The target is an HDIG domain-containing protein from a Candidatus Helarchaeota archaeon, possibly a single domain of it. The binding site is mostly helical, with some adjoining loops, and the binder is a nanobody.

Target sequence: MKKAEALTLLEELGLPEHIIQHSIAVSEKAMEIAKQIQAAGHPIDLETVEIGALLHDIGRIKERGIPHAAAGGRILREHGLPEVIARIAETHSLNAFHPGSIEEKIVCYADKIIKGTQEMSVDDRFDIWMRRYGKSQLLISAKANVLKIEKELSELLTDG

Starting nanobody: QVQLVESGGGLVQAGGSLRLSCTASGRTSSVAVVAWFRQAPGKERDRVSAIVLGLFVTWYHDSVKGRFTISRDNAKNTVYLQMNSLKPEDTAVYYCAALRPGRGQSEGDYDYWGQGTQVTVSS

Structure prediction before any mutation:
């Protein structure tokens, strides 16, 4: 799938403009990280990163009572998207945060440092969530996992 | 090739502030880390701060933590070093340096260097 086709899918399914703009911002950040890790000598599937990031929030369109991550994975599979892209959507939410592949980790990390379209640190992002929803074990554990991913990505960029 | 140009150095009284800029041109997509180094007269060049571009990962030498802040503006291909609460001991030539992906972070691993900018902090 090409970038233009992914954007068309989001528009056709009726995603709100602010979620589309968020997804574009996440995709741009994820691609920046992915290209540098690839330049450091690590295999990265750039199409999976770009399209997975663009489509990661697709589950926000209609599902009630279902976390948007799981709904996104289902919607993408129903539309014939590759499993690697569907997995990016289903593994990115805080309550189901379990990215396994490097592509999944890059997209999930980029999503956690982008609020709307604004980039911020992991600390600042989680401070906002904790002030709004309280300091819970879910948020503490999720922050620790995102920081582990950040460390892993940093080591790939600076370890030849 | 990547070219780095520093600006913002000068003379300032102790307790004052300066903001250094490092603007990159050329194949800037090949830069993973930007760091500031400084060299005082008669001393070895030391790394002061670094930022991993693309990530929110920063590093500070203990002597500048809480006083110096490194940041970036990707739209301008520029990295800043905000230096607050300056001390005479901060007097040095400050160099911007850049690291390609996959390198270690020792001084000798940095591929590109600016020409340096003088910072002088008077008593």
């Amino acid at each position: 799938m090409k970038k233009a086709e992914a954007l068309t899918l989001l528009e056709e399914l009726g995603l709100p403009e602010h979620i589309i703009q968020h997804s574009i911002a996440v995709s741009e950040k994820a691609m920046e990280i992915a290209k540098q890790i690839q330049a450091a000598g690590h295999p990265i599937d750039l199409e999976t990163v770009e399209i997975g990031a663009l489509l990661h929030d697709i589950g926000r369109i209609k599902e009630r009572g279902i976390p948007h991550a799981a709904a996104g994975g289902r919607i993408l599979r129903e539309h014939g998207l590759p499993e690697v892209i569907a997995r990016i959507a289903e593994t990115h939410s805080l309550n189901a945060f379990h990215p396994g592949s490097i592509e999944e980790k890059i997209v999930c990390y980029a999503d956690k440092i982008i609020k709307g379209t604004q980039e911020m640190s992991v600390d600042d992002r989680f401070d906002i969530w904790m002030r709004r929803y309280g300091k819970s074990q879910l948020l503490i554990s999720a922050k620790a996992n995102v920081l582990k991913i950040e460390k892993e990505l940093s080591e790939l960029l600076t370890d030849g | 090739q990547v070219q780095l140009v520093e600006s913002g150095g000068g003379l300032v009284q102790a307790g004052g502030s300066l903001r250094l800029s490092c603007t990159a041109s050329g194949r800037t997509s090949s830069v993973a880390v930007v760091a500031w180094f400084r060299q005082a007269p008669g001393k070895e060049r030391d790394r002061v701060s670094a930022i991993v571009l693309g990530l929110f990962v920063t590093w500070y030498h203990d002597s500048v933590k809480g006083r110096f802040t490194i940041s970036r503006d990707n739209a301008k291909n520029t990295v800043y070093l905000q230096m607050n609460s300056l001390k005479p001991e901060d007097t040095a030539v400050y160099y911007c340096a850049a690291l390609r992906p996959g390198r270690g972070q020792s001084e000798g691993d940095y591929d590109y260097w600016g020409q340096g900018t003088q910072v002088t902090v008077s008593s």

Residues are numbered sequentially along each chain, without an antibody numbering scheme. Every structure here, and every gain, loss or tie, is a computational estimate rather than a measurement. Each mutant makes one swap in the working design, the best nanobody so far, and is compared with it.

## Mutant 1

Q: What does L53→T in CDR2 do?

A: It ranks higher and becomes the working design. Leucine only grazes target Q36 and L157, and threonine makes no lasting contact. Elsewhere, binder S29 gains a backbone hydrogen bond to target Q36, and binder P101 settles against that same residue. Backbone hydrogen bonds from binder F56 to target Y109 and binder G102 to target G160 disappear. The benefit seems indirect, perhaps from the loops reseating around a smaller side chain.

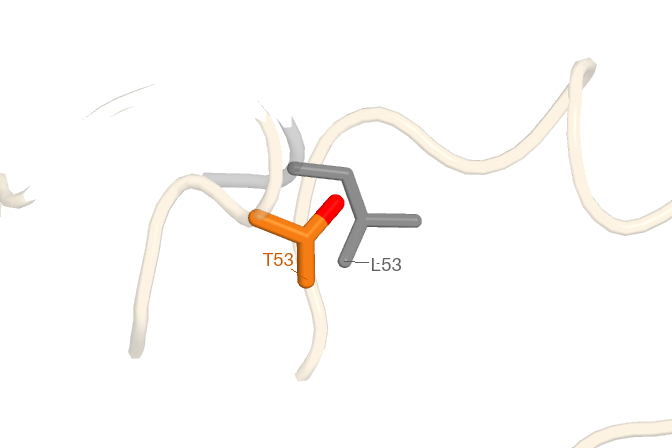
L53→T, with the old side chain gray and the new one orange; target residues, blue in these close-ups, are too distant to appear here. Only one of the repeated predictions is pictured each time, with dashes for its possible hydrogen bonds; the discussion ignores those that don't recur across predictions.

## Mutant 2

Q: How does P101→I in CDR3 fare?

A: It scores far below the working design. Proline rests against target Q36, A39 and A40, whereas the isoleucine mutant cannot be placed reliably. Isoleucine is also nonpolar, but lacks the backbone-constraining ring that may shape this loop.

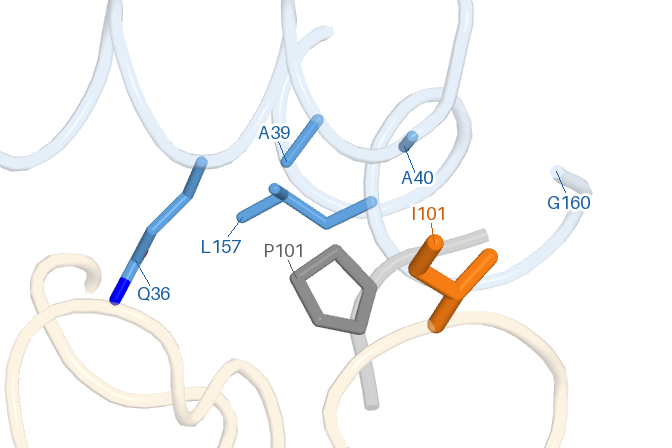
P101→I beside target Q36, A39, A40 and L157.

## Mutant 3

Q: What happens with P101→M?

A: It comes out far behind in the prediction. No trustworthy binding arrangement emerges, so the new contacts are unknown. A flexible, unbranched side chain apparently cannot replace proline's compact fit against target Q36, A39 and A40.

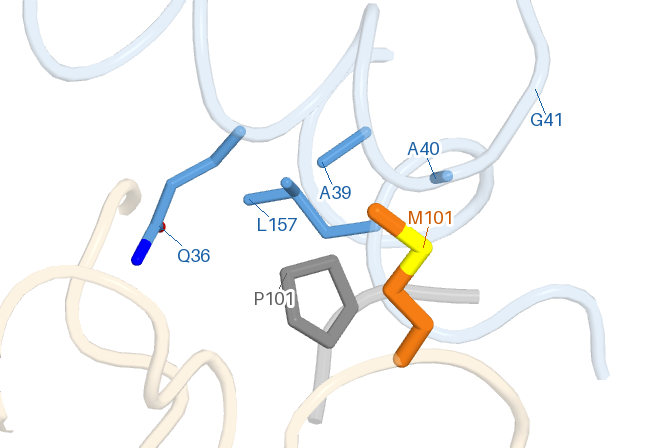
P101→M, overlaid on the earlier design's pose, near target Q36, A39 and A40.

## Mutant 4

Q: What is the effect of G102→S in CDR3?

A: It is predicted to weaken binding greatly. Glycine forms a backbone-to-backbone hydrogen bond with target L157. Serine loses it and merely brushes target A40, L157, T158 and G160. The loop may need a bend or close approach that is easiest without a side chain.

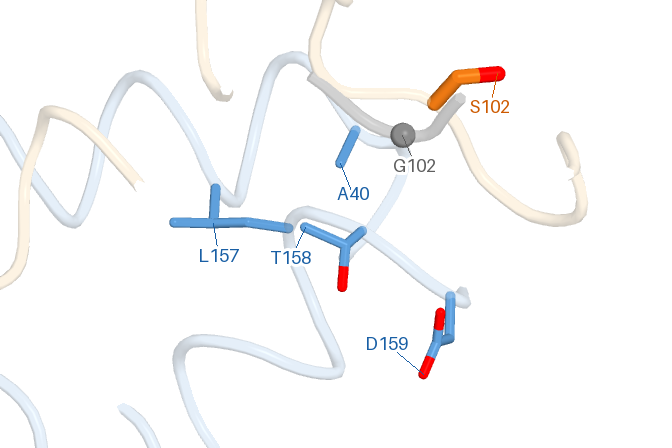
G102→S near target A40, L157, T158 and D159.

## Mutant 5

Q: Where does G102→Y rank?

A: Far lower. Glycine's backbone bond to target L157 gives way to a complex too uncertain to interpret. As with serine, losing glycine's backbone freedom is a plausible cause.

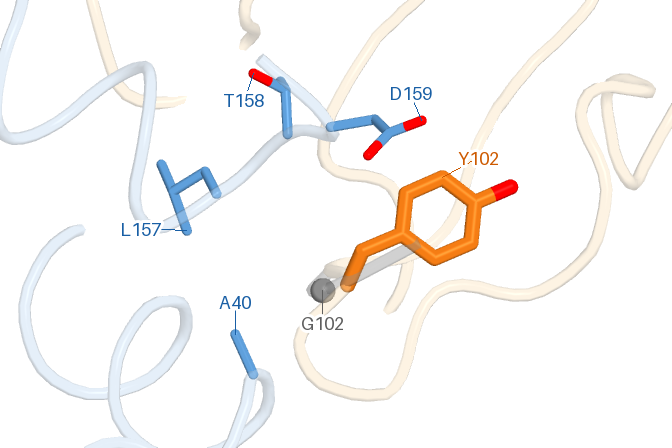
G102→Y near target A40, L157, T158 and D159.

## Mutant 6

Q: How does V33→K in CDR1 compare?

A: It scores about level, and valine stays. Both side chains only skim target T158, so the added charge finds no evident partner. Binder Q105 loses its packing against target T158, with no clear net cost.

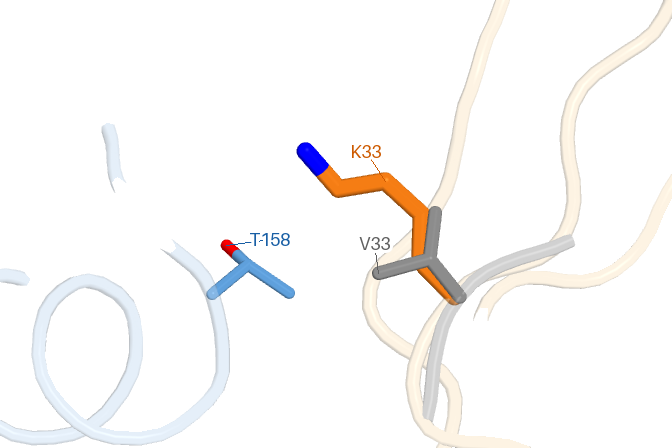
V33→K beside target T158.

## Mutant 7

Q: What follows from S29→Q in CDR1?

A: Predicted binding is essentially unchanged, so serine is retained. Both residues make a backbone hydrogen bond to target Q36, which probably explains why a longer polar side chain matters little.

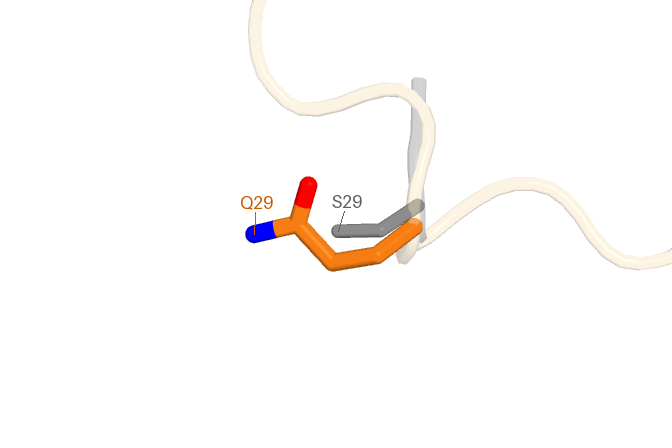
S29→Q, with no target residue near enough to show.

## Mutant 8

Q: What does G104→E in CDR3 do?

A: It is predicted to impair binding. Glycine lightly touches target T158, while glutamate lightly touches target D159. Bringing two negative charges together may be the problem, though the contact is slight.

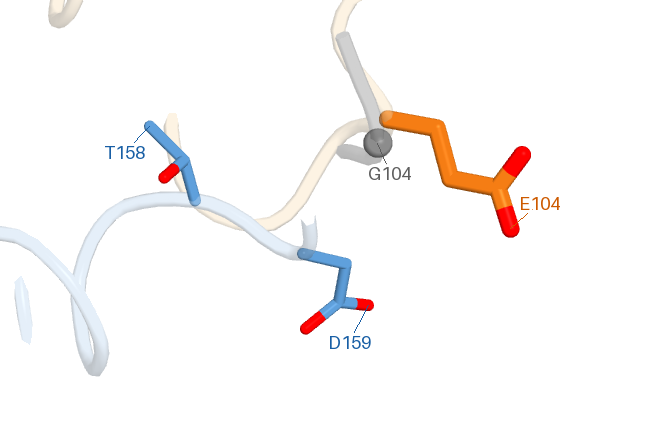
G104→E near target T158 and D159.

## Mutant 9

Q: How does R103→T in CDR3 fare?

A: It scores below the working design. Both residues make only glancing contact with target L157, T158 and D159, so the contacts do not explain the drop. Arginine's positive charge might complement the acidic target D159 from a distance.

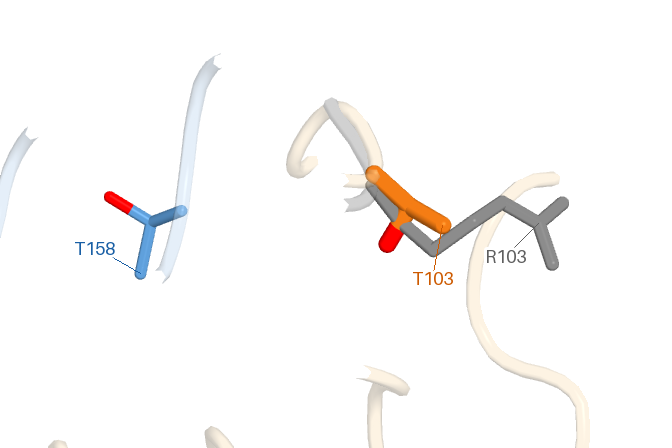
R103→T beside target T158.

## Mutant 10

Q: What happens with A32→T in CDR1?

A: It comes out behind in the prediction. Alanine just reaches target Q36, and threonine presses against it. More contact is not necessarily better: the branched side chain may crowd a residue that already hydrogen-bonds with binder S29 and V31.

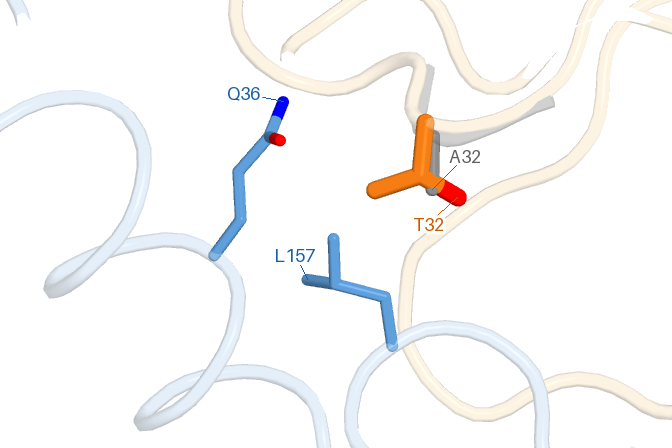
A32→T near target Q36 and L157.

## Mutant 11

Q: What is the effect of G54→L in CDR2?

A: It is predicted to strengthen binding and joins T53 in the working design. Leucine keeps glycine's backbone hydrogen bond to target K29 and adds packing against target E32, I33 and Q36. It likely fills vacant space along the helix, covering isoleucine and the carbon stems of its polar neighbours. Target E150 also gains packing from binder L55 and a backbone hydrogen bond with binder F56.

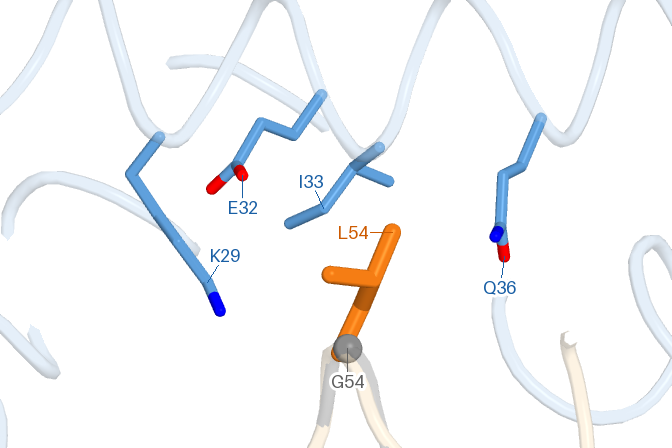
G54→L beside target K29, E32, I33 and Q36.

## Mutant 12

Q: Where does G102→W in CDR3 rank?

A: It ranks lower. In the current working design, glycine bonds to the backbones of both target L157 and G160. Tryptophan keeps only the L157 bond. Packing is also lost between binder L55 and target E150, and between binder Q105 and target T158, suggesting that the swap shifts the nanobody's seating.

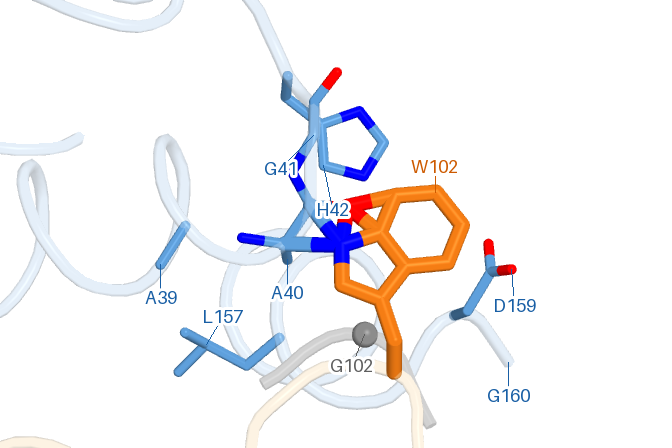
G102→W near target A39, A40, L157 and G160.

## Mutant 13

Q: How does P101→Y in CDR3 compare?

A: It is predicted to impair binding severely. Tyrosine still lies against target A39 and A40 but gives up proline's contact with target Q36. Binder S29 loses its bond to Q36 too, while binder L55 and F56 part from target E150 and I113, respectively. As with isoleucine and methionine, the loop seems to miss proline's compact, rigid ring.

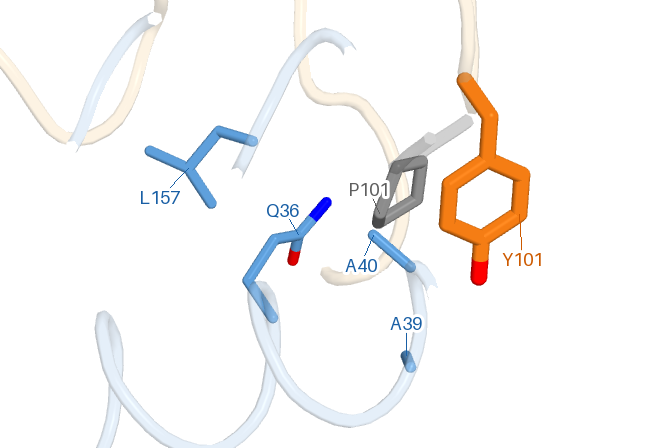
P101→Y beside target Q36, A39, A40 and L157.

## Mutant 14

Q: What follows from F56→H in CDR2?

A: The mutant scores below the working design. Phenylalanine nestles against target I113, E119, M120 and S121, with a backbone hydrogen bond to target E150. Histidine gains a hydrogen bond to E119 but loses I113 and E150. Binder L55 and V57 also lose hold of target E150 and S154, respectively, although binder R72 moves away from the like-charged target K29. This partly greasy patch appears to prefer the larger, nonpolar ring.

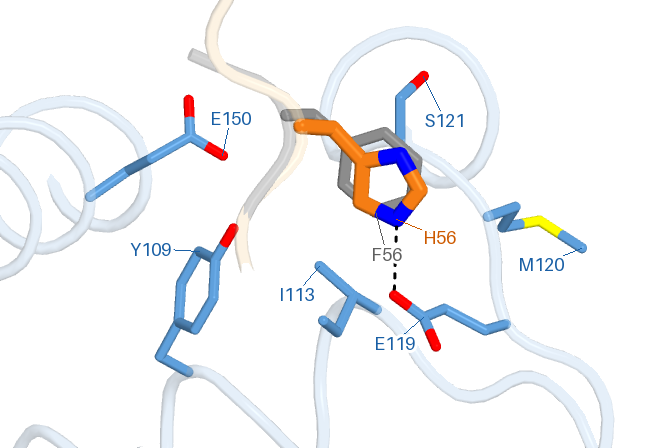
F56→H among target Y109, I113, E119, M120, S121 and E150.

## Mutant 15

Q: What does G102→V in CDR3 do?

A: It is predicted to weaken binding. Valine forfeits both of glycine's backbone bonds, to target L157 and G160, and only grazes target A40. Binder P101 slips off target A39, and binder Q105 off target T158. Replacements small and large all fall behind, which points to a need for glycine itself.

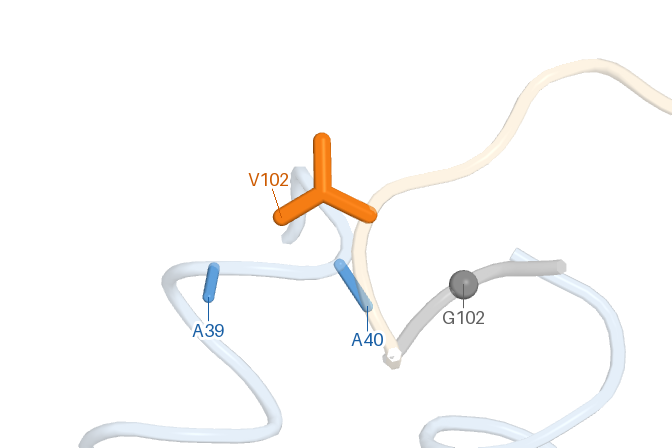
G102→V, with the old binder overlaid on the new pose, near target A39 and A40.

## Mutant 16

Q: How does L54→V in CDR2 fare?

A: The two are roughly tied in the prediction, and leucine stays. Valine preserves the backbone bond to target K29 and the packing against target E32, I33 and Q36. Either aliphatic side chain seems sufficient to cover this patch.

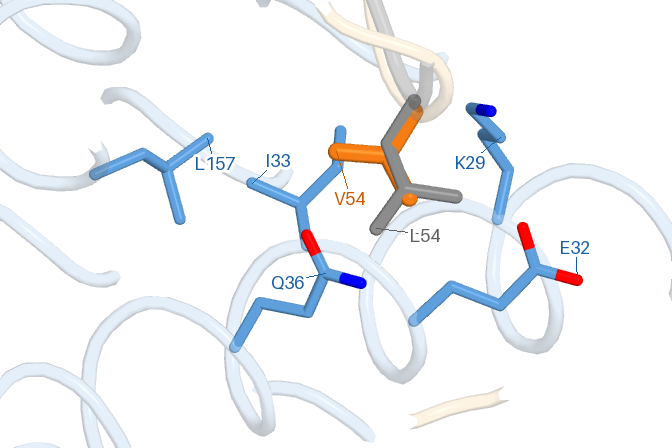
L54→V beside target K29, E32, I33 and Q36.

## Mutant 17

Q: What happens with S30→Q in CDR1?

A: The ranking hardly moves, so the swap is not kept. Serine has only a faint contact with target Q36, and glutamine has no consistent one, consistent with a peripheral position.

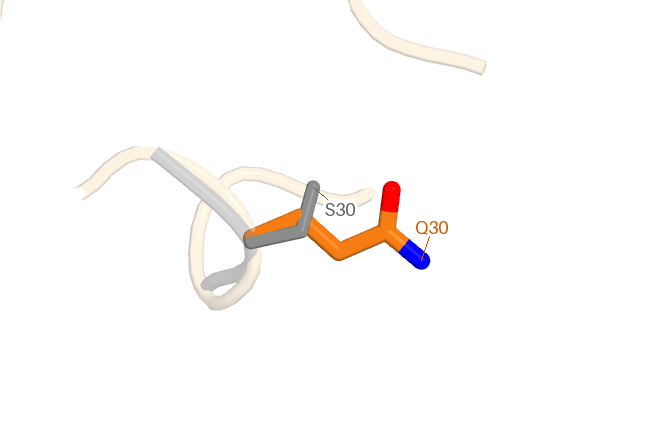
S30→Q, with no target residue within view.

## Mutant 18

Q: Where does G104→A in CDR3 rank?

A: About the same, and glycine remains. A light touch on target T158 becomes a light touch on target D159. Since alanine is tolerated, glutamate's earlier penalty more likely reflects its charge or size than the loss of glycine.

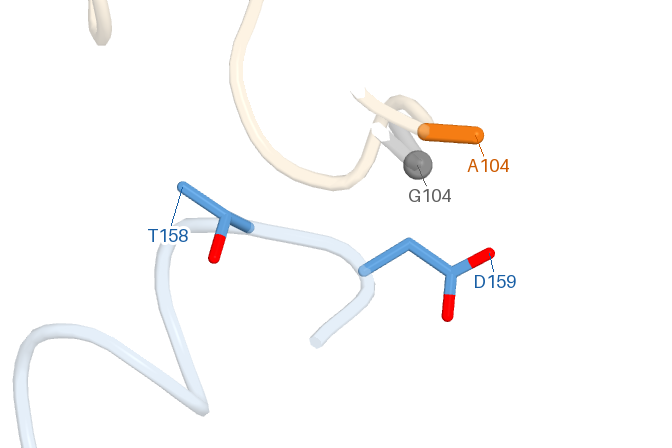
G104→A near target T158 and D159.

## What the target wants

The best design carries L53→T + G54→L and ranks far above the starting nanobody, with a confidently predicted interface.

Final nanobody: QVQLVESGGGLVQAGGSLRLSCTASGRTSSVAVVAWFRQAPGKERDRVSAIVTLLFVTWYHDSVKGRFTISRDNAKNTVYLQMNSLKPEDTAVYYCAALRPGRGQSEGDYDYWGQGTQVTVSS

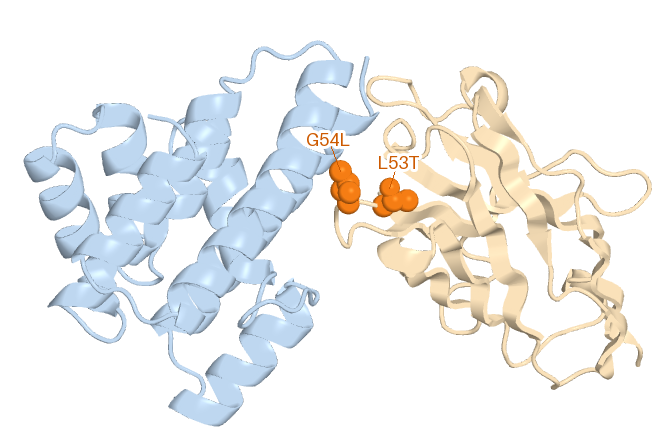
The whole final complex, with the target pale blue, the binder pale orange and side chains that differ from the start as orange spheres.

The predictions favor a nonpolar CDR2 surface: leucine or valine at binder position 54 against target E32, I33 and Q36, and phenylalanine at 56 against target I113 and E119 to S121. Just before this stretch, threonine is preferred to leucine at 53. Binder L55 contacts target I33, Y109, E150, L153, S154 and L157, binder V57 meets target E150 and S154, and framework R72 forms a salt bridge with target E119, though none of these three was varied.

In CDR3, the predictions favor proline at 101 against target Q36, A39 and A40, glycine at 102 for backbone bonds to target L157 and G160, and arginine over threonine at 103. CDR1 holds target Q36 through backbone bonds at binder positions 29 and 31, and tolerates the swaps tried at 29, 30 and 33.

The changes to avoid, by these predictions, are replacing binder P101 or G102, or introducing histidine at 56, threonine at 32, or glutamate at 104 beside target D159.